The starting design is a 65-residue minibinder that meets ribonuclease VapC with a strand and three helices.

The target sequence is: MIYLDSAAVIKMLRREEETPDLIAWLNDHGGVPLVSSVLVEVEVPRALRRAAPQALVGVPAVLGRLYRVEIDAGVRAAAGAYAEPLLRSLHAIHLATAETLARQAGGDFVAFVTYDRRLLEAAKAAGLAVASPGMN

The starting binder is: GPKTKVYFSPPSGLSVLELYEKLQIASSLPPSDEEYKKLKKLDEFKFIVVESENPKAVLKEYSSQ

Folding the sequences together gives this model.
Amino acid sequence: MIYLDSAAVIKMLRREEETPDLIAWLNDHGGVPLVSSVLVEVEVPRALRRAAPQALVGVPAVLGRLYRVEIDAGVRAAAGAYAEPLLRSLHAIHLATAETLARQAGGDFVAFVTYDRRLLEAAKAAGLAVASPGMN
Amino acid sequence: GPKTKVYFSPPSGLSVLELYEKLQIASSLPPSDEEYKKLKKLDEFKFIVVESENPKAVLKEYSSQ
Repeated sequence: MIYLDSAAVIKMLRREEETPDLIAWLNDHGGVPLVSSVLVEVEVPRALRRAAPQALVGVPAVLGRLYRVEIDAGVRAAAGAYAEPLLRSLHAIHLATAETLARQAGGDFVAFVTYDRRLLEAAKAAGLAVASPGMN
Repeated sequence: GPKTKVYFSPPSGLSVLELYEKLQIASSLPPSDEEYKKLKKLDEFKFIVVESENPKAVLKEYSSQ
């Protein structure tokens, strides 16, 4: 599986600097399920209303491409328990969701995809494979 | 044990690149255009909901189809 945070999902909807490399990378992994949190149902349209409202029309199609996982009690507890004080709440939920899935049996965890440098480091510290296609 | 929900849609048959290209075209269209309206109506589309004790297994099961 490939886990995407909300910022990575937004790059699939509107062209940003990293978008061509992200799309190519995702396309090279076309048989791998794309996964995120139900948070993307709120974060993605909220961000697009501010920055690129013309891209809102694509949100249902992209969200439909993702397996979206509910924020259950286990994820909430794990997200609240990260020791890093600079790890923000929404990032902690994304990380906890991905980490919980990575520990479960039944398939490979290919990458946690984010472009936020703090979240990248927190994912590495949690033992997750990471990717940020096109980031310098 | 405790169950969690996973939300998804049936596969469209489009590659990620093909989907991205269609969405760039649609985002340049006026809201009155029929292709724009068709994509906007996907908001009314009900996703599949699967409840599982092992959400990772749901991904494996449904992505192999």

The binder's first strand pairs with a target strand, K5 and Y7 making backbone hydrogen bonds to target E70 and R68. Helix 1 lays V16, L17 and Y20 on a largely nonpolar patch around target M12, I23 and L26. Helix 2 rests against target V57 and A61, while helix 3 reaches from target Q104 to P33 and Y67.

All structures here are predicted, and the binding outcomes are computed from them rather than measured. Each candidate is made from, and compared with, the best design so far, called the template.

As a result of K38A/P55A, predicted affinity decreases. K38 in helix 2 has no lasting contact with the target, and neither does its replacement. P55 in helix 3 rests on target L101 and Q104, a contact that alanine loses along with nearby hydrogen bonds from binder N54 and K56. The rigid proline may help seat this helix, though the paired edits leave the cause open.

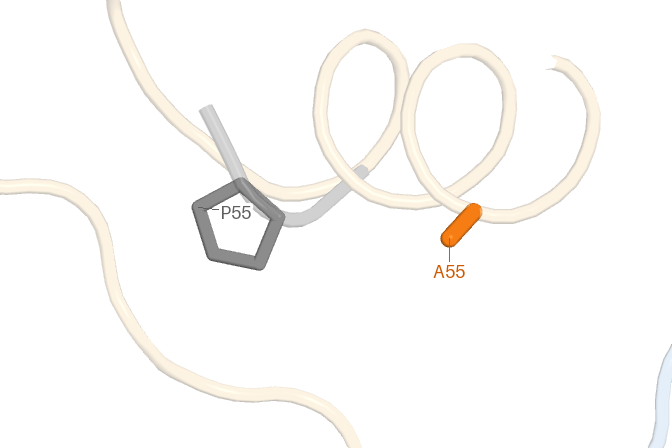
P55A is shown with the old binder laid onto the new pose, old side chain gray and new orange; target residues, blue in close-ups, are too distant to appear. Dashes in these pictures mark polar contacts in a single prediction; the description keeps to bonds found in a majority of the models.

In this binder, L23I/D43F greatly boosts predicted binding. In helix 1, isoleucine keeps the contact with target G58 and adds L13. In helix 2, the aspartate only grazes target P60, whereas phenylalanine covers V57, G58 and A61 and makes a backbone hydrogen bond to A61. Glycine and alanine leave a shallow surface on the target helix that plausibly suits a flat ring better than a carboxylate. Both edits enter the template, their separate shares unknown.

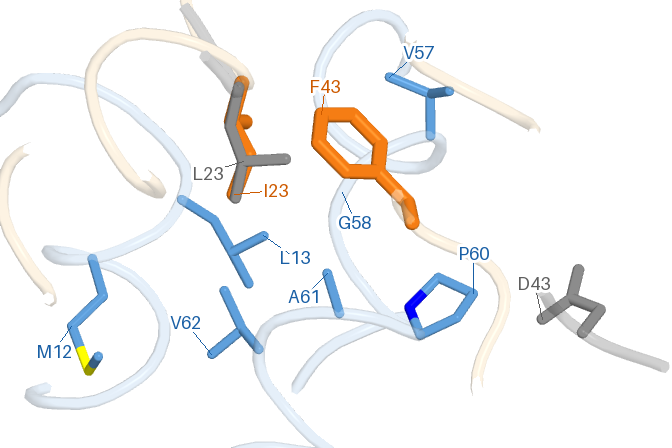
L23I/D43F is shown with target L13, V57, G58 and A61.

When T4H/L19D is applied, modelled contact with the target weakens sharply, and no reliable pose emerges. In the template, T4 on the strand hydrogen-bonds to target D72, and L19 in helix 1 lies against target A61 and V62. Burying a charge on that nonpolar pair is likely costly, but the histidine may also contribute.

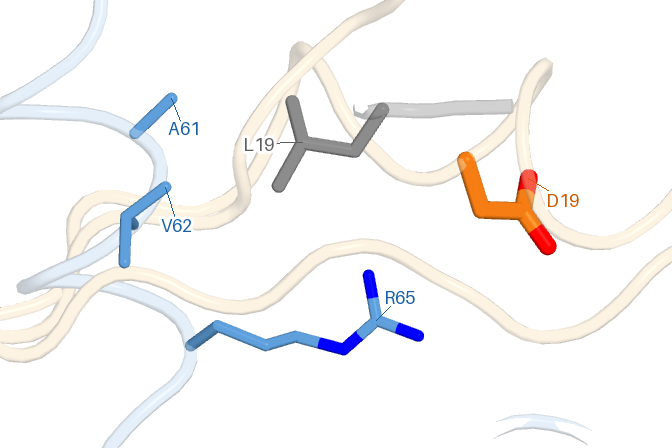
L19D is laid onto the template's pose beside target A61, V62 and R65.

With Y7E/K60R, predicted affinity roughly holds. Glutamate preserves the strand's backbone bond to target R68 and forms a salt bridge with it, but gives up the ring's packing on target V38 and approaches the like charge of E41. These effects may cancel. In helix 3, R60 settles closer against target G106 than lysine does. Neither edit is kept.

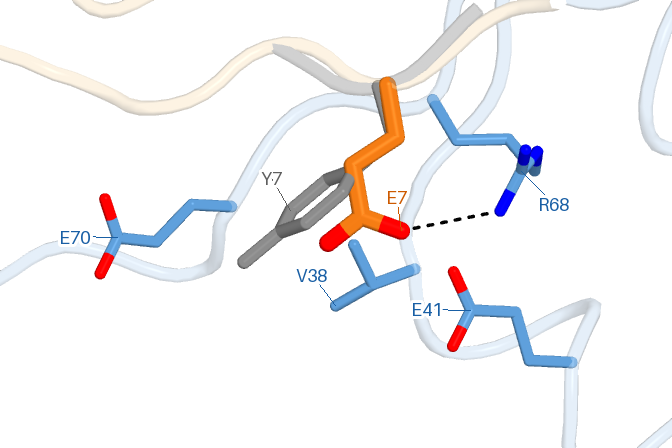
Y7E is shown among target V38, E41, R68 and E70.

In this binder, F43L/A57H reduces predicted binding. Leucine retains the packing and backbone bond at target A61 but no longer covers V57 and G58. In helix 3, H57 loses the alanine's faint contact with target A105, and binder N54 and K56 lose hydrogen bonds. Either site could account for the decline.

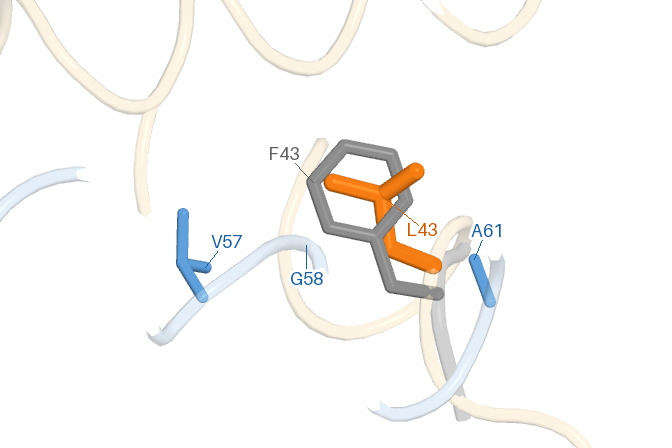
F43L is shown against target V57, G58 and A61.

When T4P is applied, contact with the target should weaken greatly. Proline sits against target V69 and D72 but has no hydroxyl to replace the threonine's hydrogen bond to D72. It also constrains the backbone beside the paired stretch of strand, which may add to the cost.

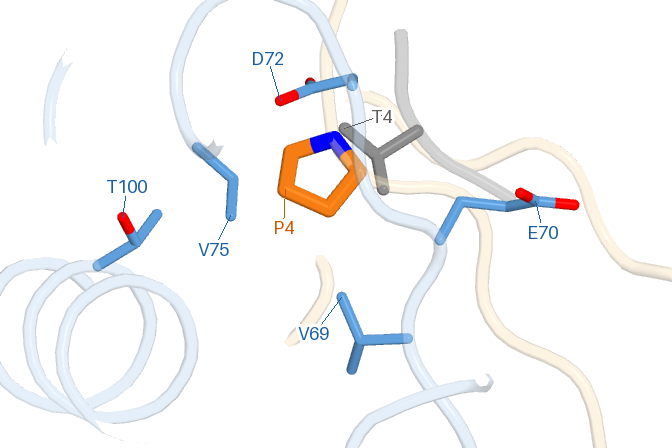
T4P is shown near target V69, E70 and D72.

As a result of S12M/L19A, computed affinity falls steeply, and the binder cannot be placed with confidence. S12, in a loop, only brushes target R65 in the template. Alanine at 19 removes most of the side chain that covers target A61 and V62, a plausible cause that cannot be separated from the effect of the methionine.

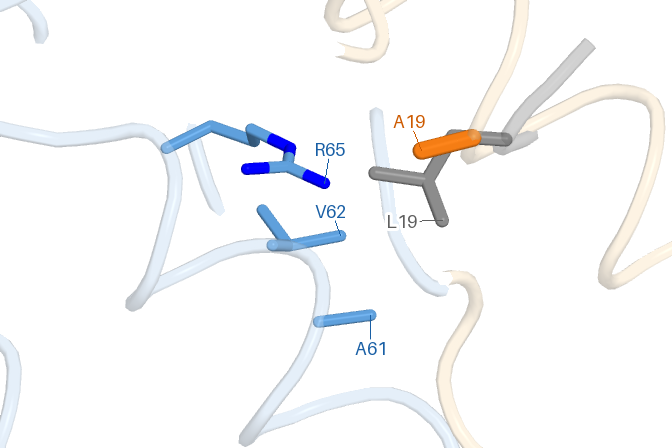
L19A is shown with target A61, V62 and R65.

In this binder, L14E does little to alter predicted binding. This loop residue hydrogen-bonds to target R65 through its backbone, which glutamate does as well, without adding a salt bridge. A main-chain contact would explain the tolerance for so different a side chain. The template keeps leucine.

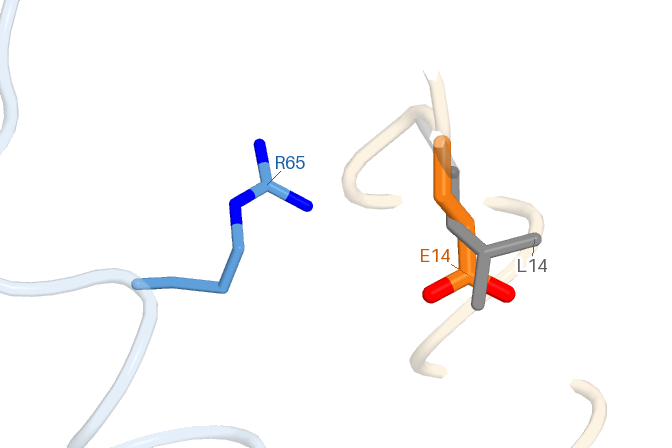
L14E is shown beside target R65.

When T4K is applied, modelled binding weakens markedly. Lysine forms a salt bridge with target D72 in place of the threonine's hydrogen bond, yet binder L17, N54 and K56 lose hydrogen bonds elsewhere. Together with the proline result, this suggests that a short, polar, strand-favoring residue fits here better than a long one of complementary charge.

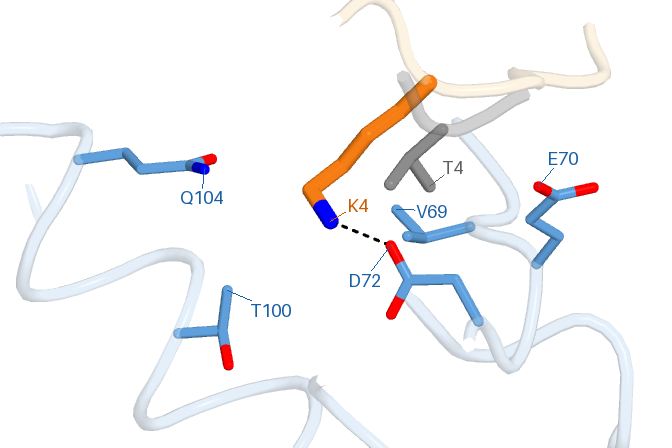
T4K is shown with target E70, D72 and Q104.

As a result of Y7D/S27Q, predicted affinity drops far below the template's. Aspartate abandons the tyrosine's contacts with target V38, R68 and E70 and merely grazes Y67. In helix 1, glutamine bonds to the backbone of target L13, whereas serine bonds to that of Q54. The binder shifts, and its T4, K5 and S9 lose hydrogen bonds, so the strand pairing appears to come undone.

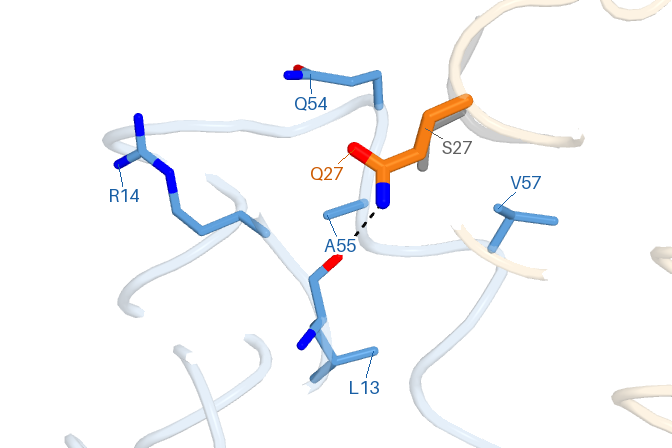
S27Q is shown near target L13, Q54 and A55.

In this binder, K5I/F43S severely reduces predicted binding and leaves the pose uncertain. Serine is too small and polar to replace the ring over target V57, G58 and A61. K5 holds target E70 through the backbone, as isoleucine in principle could, so the missing ring is the likelier, though unproven, cause.

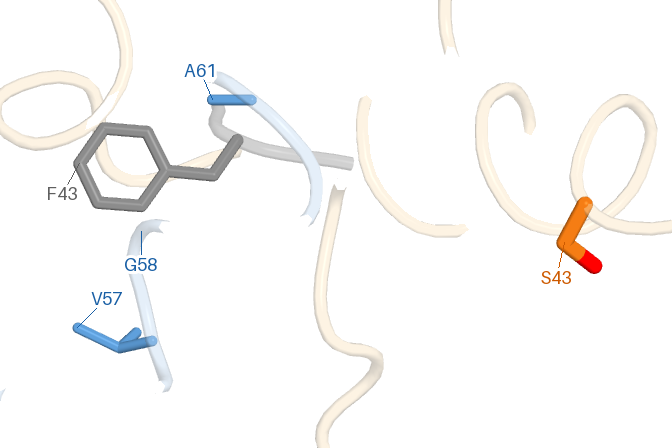
F43S is laid onto the template's pose at target V57, G58 and A61.

When N54F/P55Q is applied, contact with the target should weaken substantially. In the template, N54 ties the loop before helix 3 to the backbone of target A105, using an amide that phenylalanine lacks. The candidate sits differently, with F54 on target E41 and P45 and Q55 skimming target L63, G64 and R68. Binder L17 and F43 lose their backbone hydrogen bonds in the move.

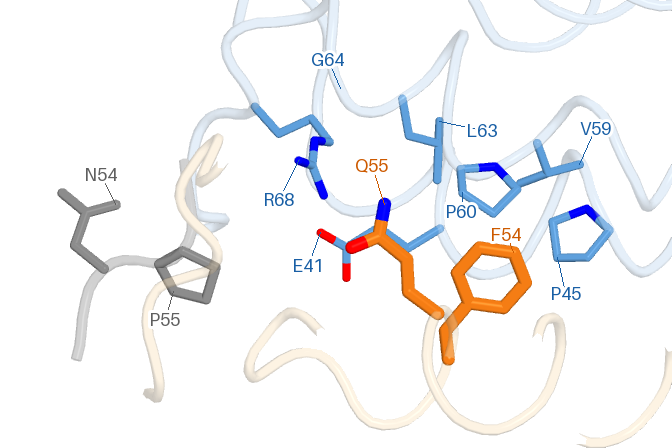
N54F/P55Q is shown with the old binder laid onto the new pose, near target E41, P45, L63, G64 and R68.

As a result of A26W, computed affinity decreases sharply. The alanine in helix 1 scarcely reaches target V57, while tryptophan lies on G58 and A61, a surface already served by binder F43. Both F43 and K40 of the binder lose target V57, suggesting that the indole crowds helix 2.

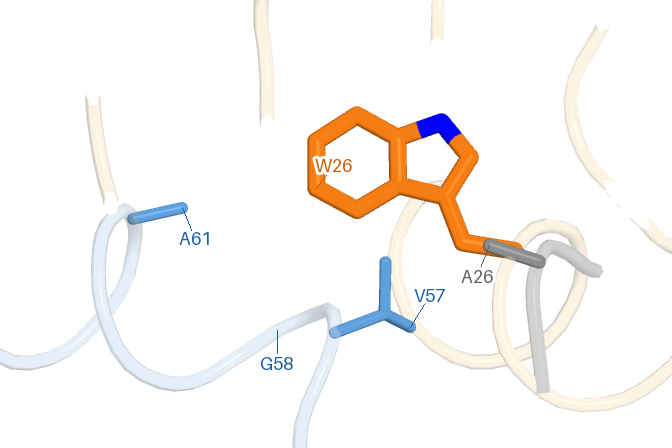
A26W is shown against target V57, G58 and A61.

In this binder, Y20E/I23L greatly reduces modelled binding, with no dependable pose. The template's Y20 spans target M12, T19 and I23, and its own I23 meets target L13 and G58. Exchanging an aromatic ring for a charge probably undermines this face of helix 1, although the leucine may share the blame.

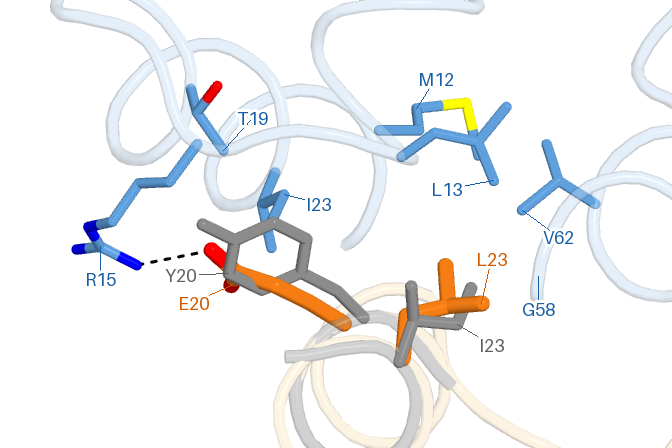
Y20E/I23L is shown with target M12, L13, T19, I23 and G58.

When I23L/Y62F is applied, contact with the target should weaken greatly. Leucine still meets target L13 and G58, and phenylalanine in helix 3 still meets target Y67. Binder F47 loses target L63, but so it does in candidates that fare as well as the template. The contacts do not explain this result.

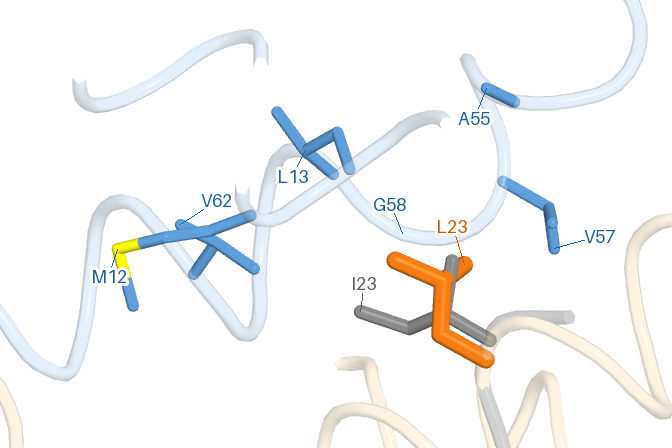
I23L is shown near target L13, G58 and V62.

As a result of V16A, predicted affinity falls by a wide margin. The backbone bond to target N27 survives, but alanine loses the valine's packing against target I23 and L26. As a lone edit, it points to a need for nonpolar bulk at this end of helix 1.

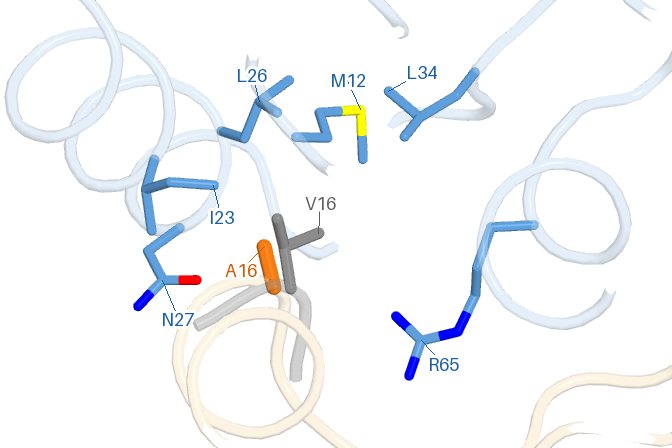
V16A is shown with target I23, L26 and N27.

In this binder, F43L alone strongly reduces predicted binding. Leucine again holds target A61 while leaving V57 and G58, which suggests that the breadth of the ring matters beyond simple hydrophobicity. Why the loss is larger than in the pairing with A57H is unclear from the contacts.

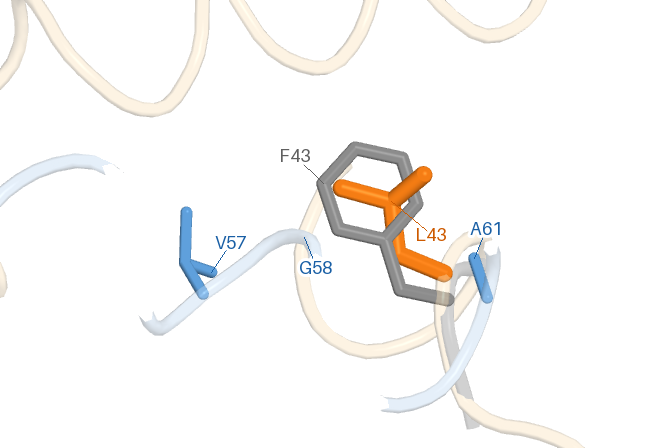
F43L is shown beside target V57, G58 and A61.

When K56A is applied, contact with the target should strengthen. The lysine in helix 3 hydrogen-bonds to the backbone of target L101, A102, Q104 and G107. Alanine forfeits these bonds, keeps its own backbone bond to target Q104 and nestles against Q104 and A105, while binder K60 gains a salt bridge with target D108. The small residue may spare the cost of stripping water from a charged amine. K56A joins the template.

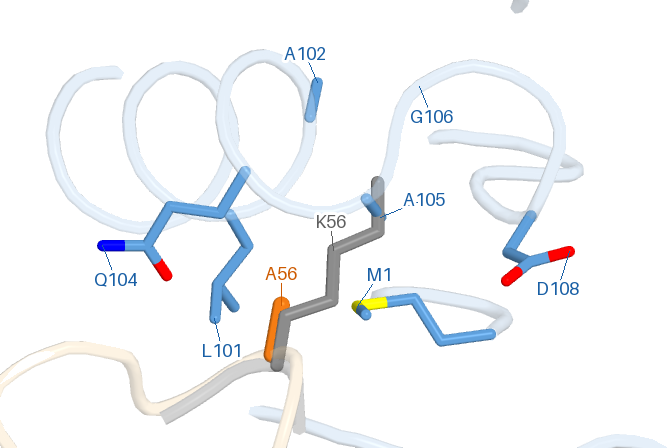
K56A is shown among target L101, Q104, A105 and D108.

As a result of F45T/L59V, predicted affinity increases. In the loop after helix 2, threonine largely withdraws from target P60 and G64, where phenylalanine rests. In helix 3, valine keeps the leucine's contacts with target M1, P33, V35 and Y67, and binder S63 regains packing on target Y67. Less bulk may let the helix settle, but neither edit is tested alone. Both are carried forward.

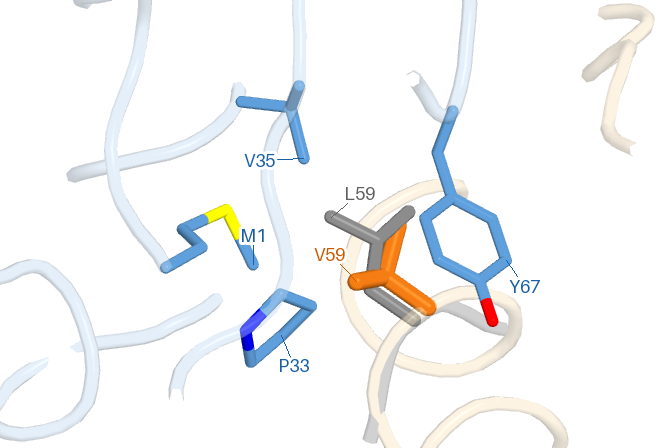
L59V is shown with target M1, P33, V35 and Y67.

The best design of the series carries L23I/D43F/F45T/K56A/L59V. Its interface is modelled with confidence, and its predicted binding is far better than that of the start.

Its sequence is: GPKTKVYFSPPSGLSVLELYEKIQIASSLPPSDEEYKKLKKLFETKFIVVESENPAAVVKEYSSQ

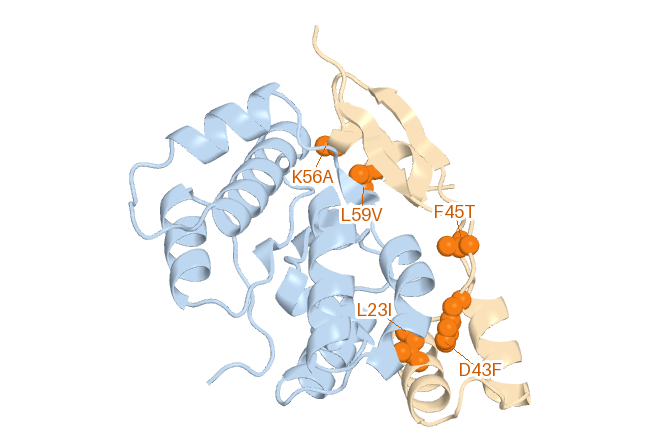
The final complex is shown with the target pale blue, the binder pale orange and side chains that differ from the start as orange spheres.

Against VapC, the predictions favor a paired strand supported by closely fitted nonpolar side chains. The strand bonds to the backbone of target R68 and E70, with threonine at binder position 4 facing target D72. Position 7 carries tyrosine, and glutamate appears tolerable alongside K60R. Helix 1 does best with valine at 16 against target I23 and L26 and, on the evidence of paired edits, with its own L19, Y20 and I23. Position 43 calls for a broad aromatic ring over target V57, G58 and A61. Around helix 3, the favored design keeps N54 and P55, places a small residue at 56 against target Q104 and A105, and has valine at 59 together with threonine at 45.

The predictions disfavor proline or lysine at 4, smaller side chains at 16 or 43, and a bulky ring at 26. Candidates that put acidic residues on the nonpolar face of helix 1 also fare poorly. An added salt bridge or a larger side chain is a poor trade when it unsettles the packing and backbone bonds elsewhere in the interface.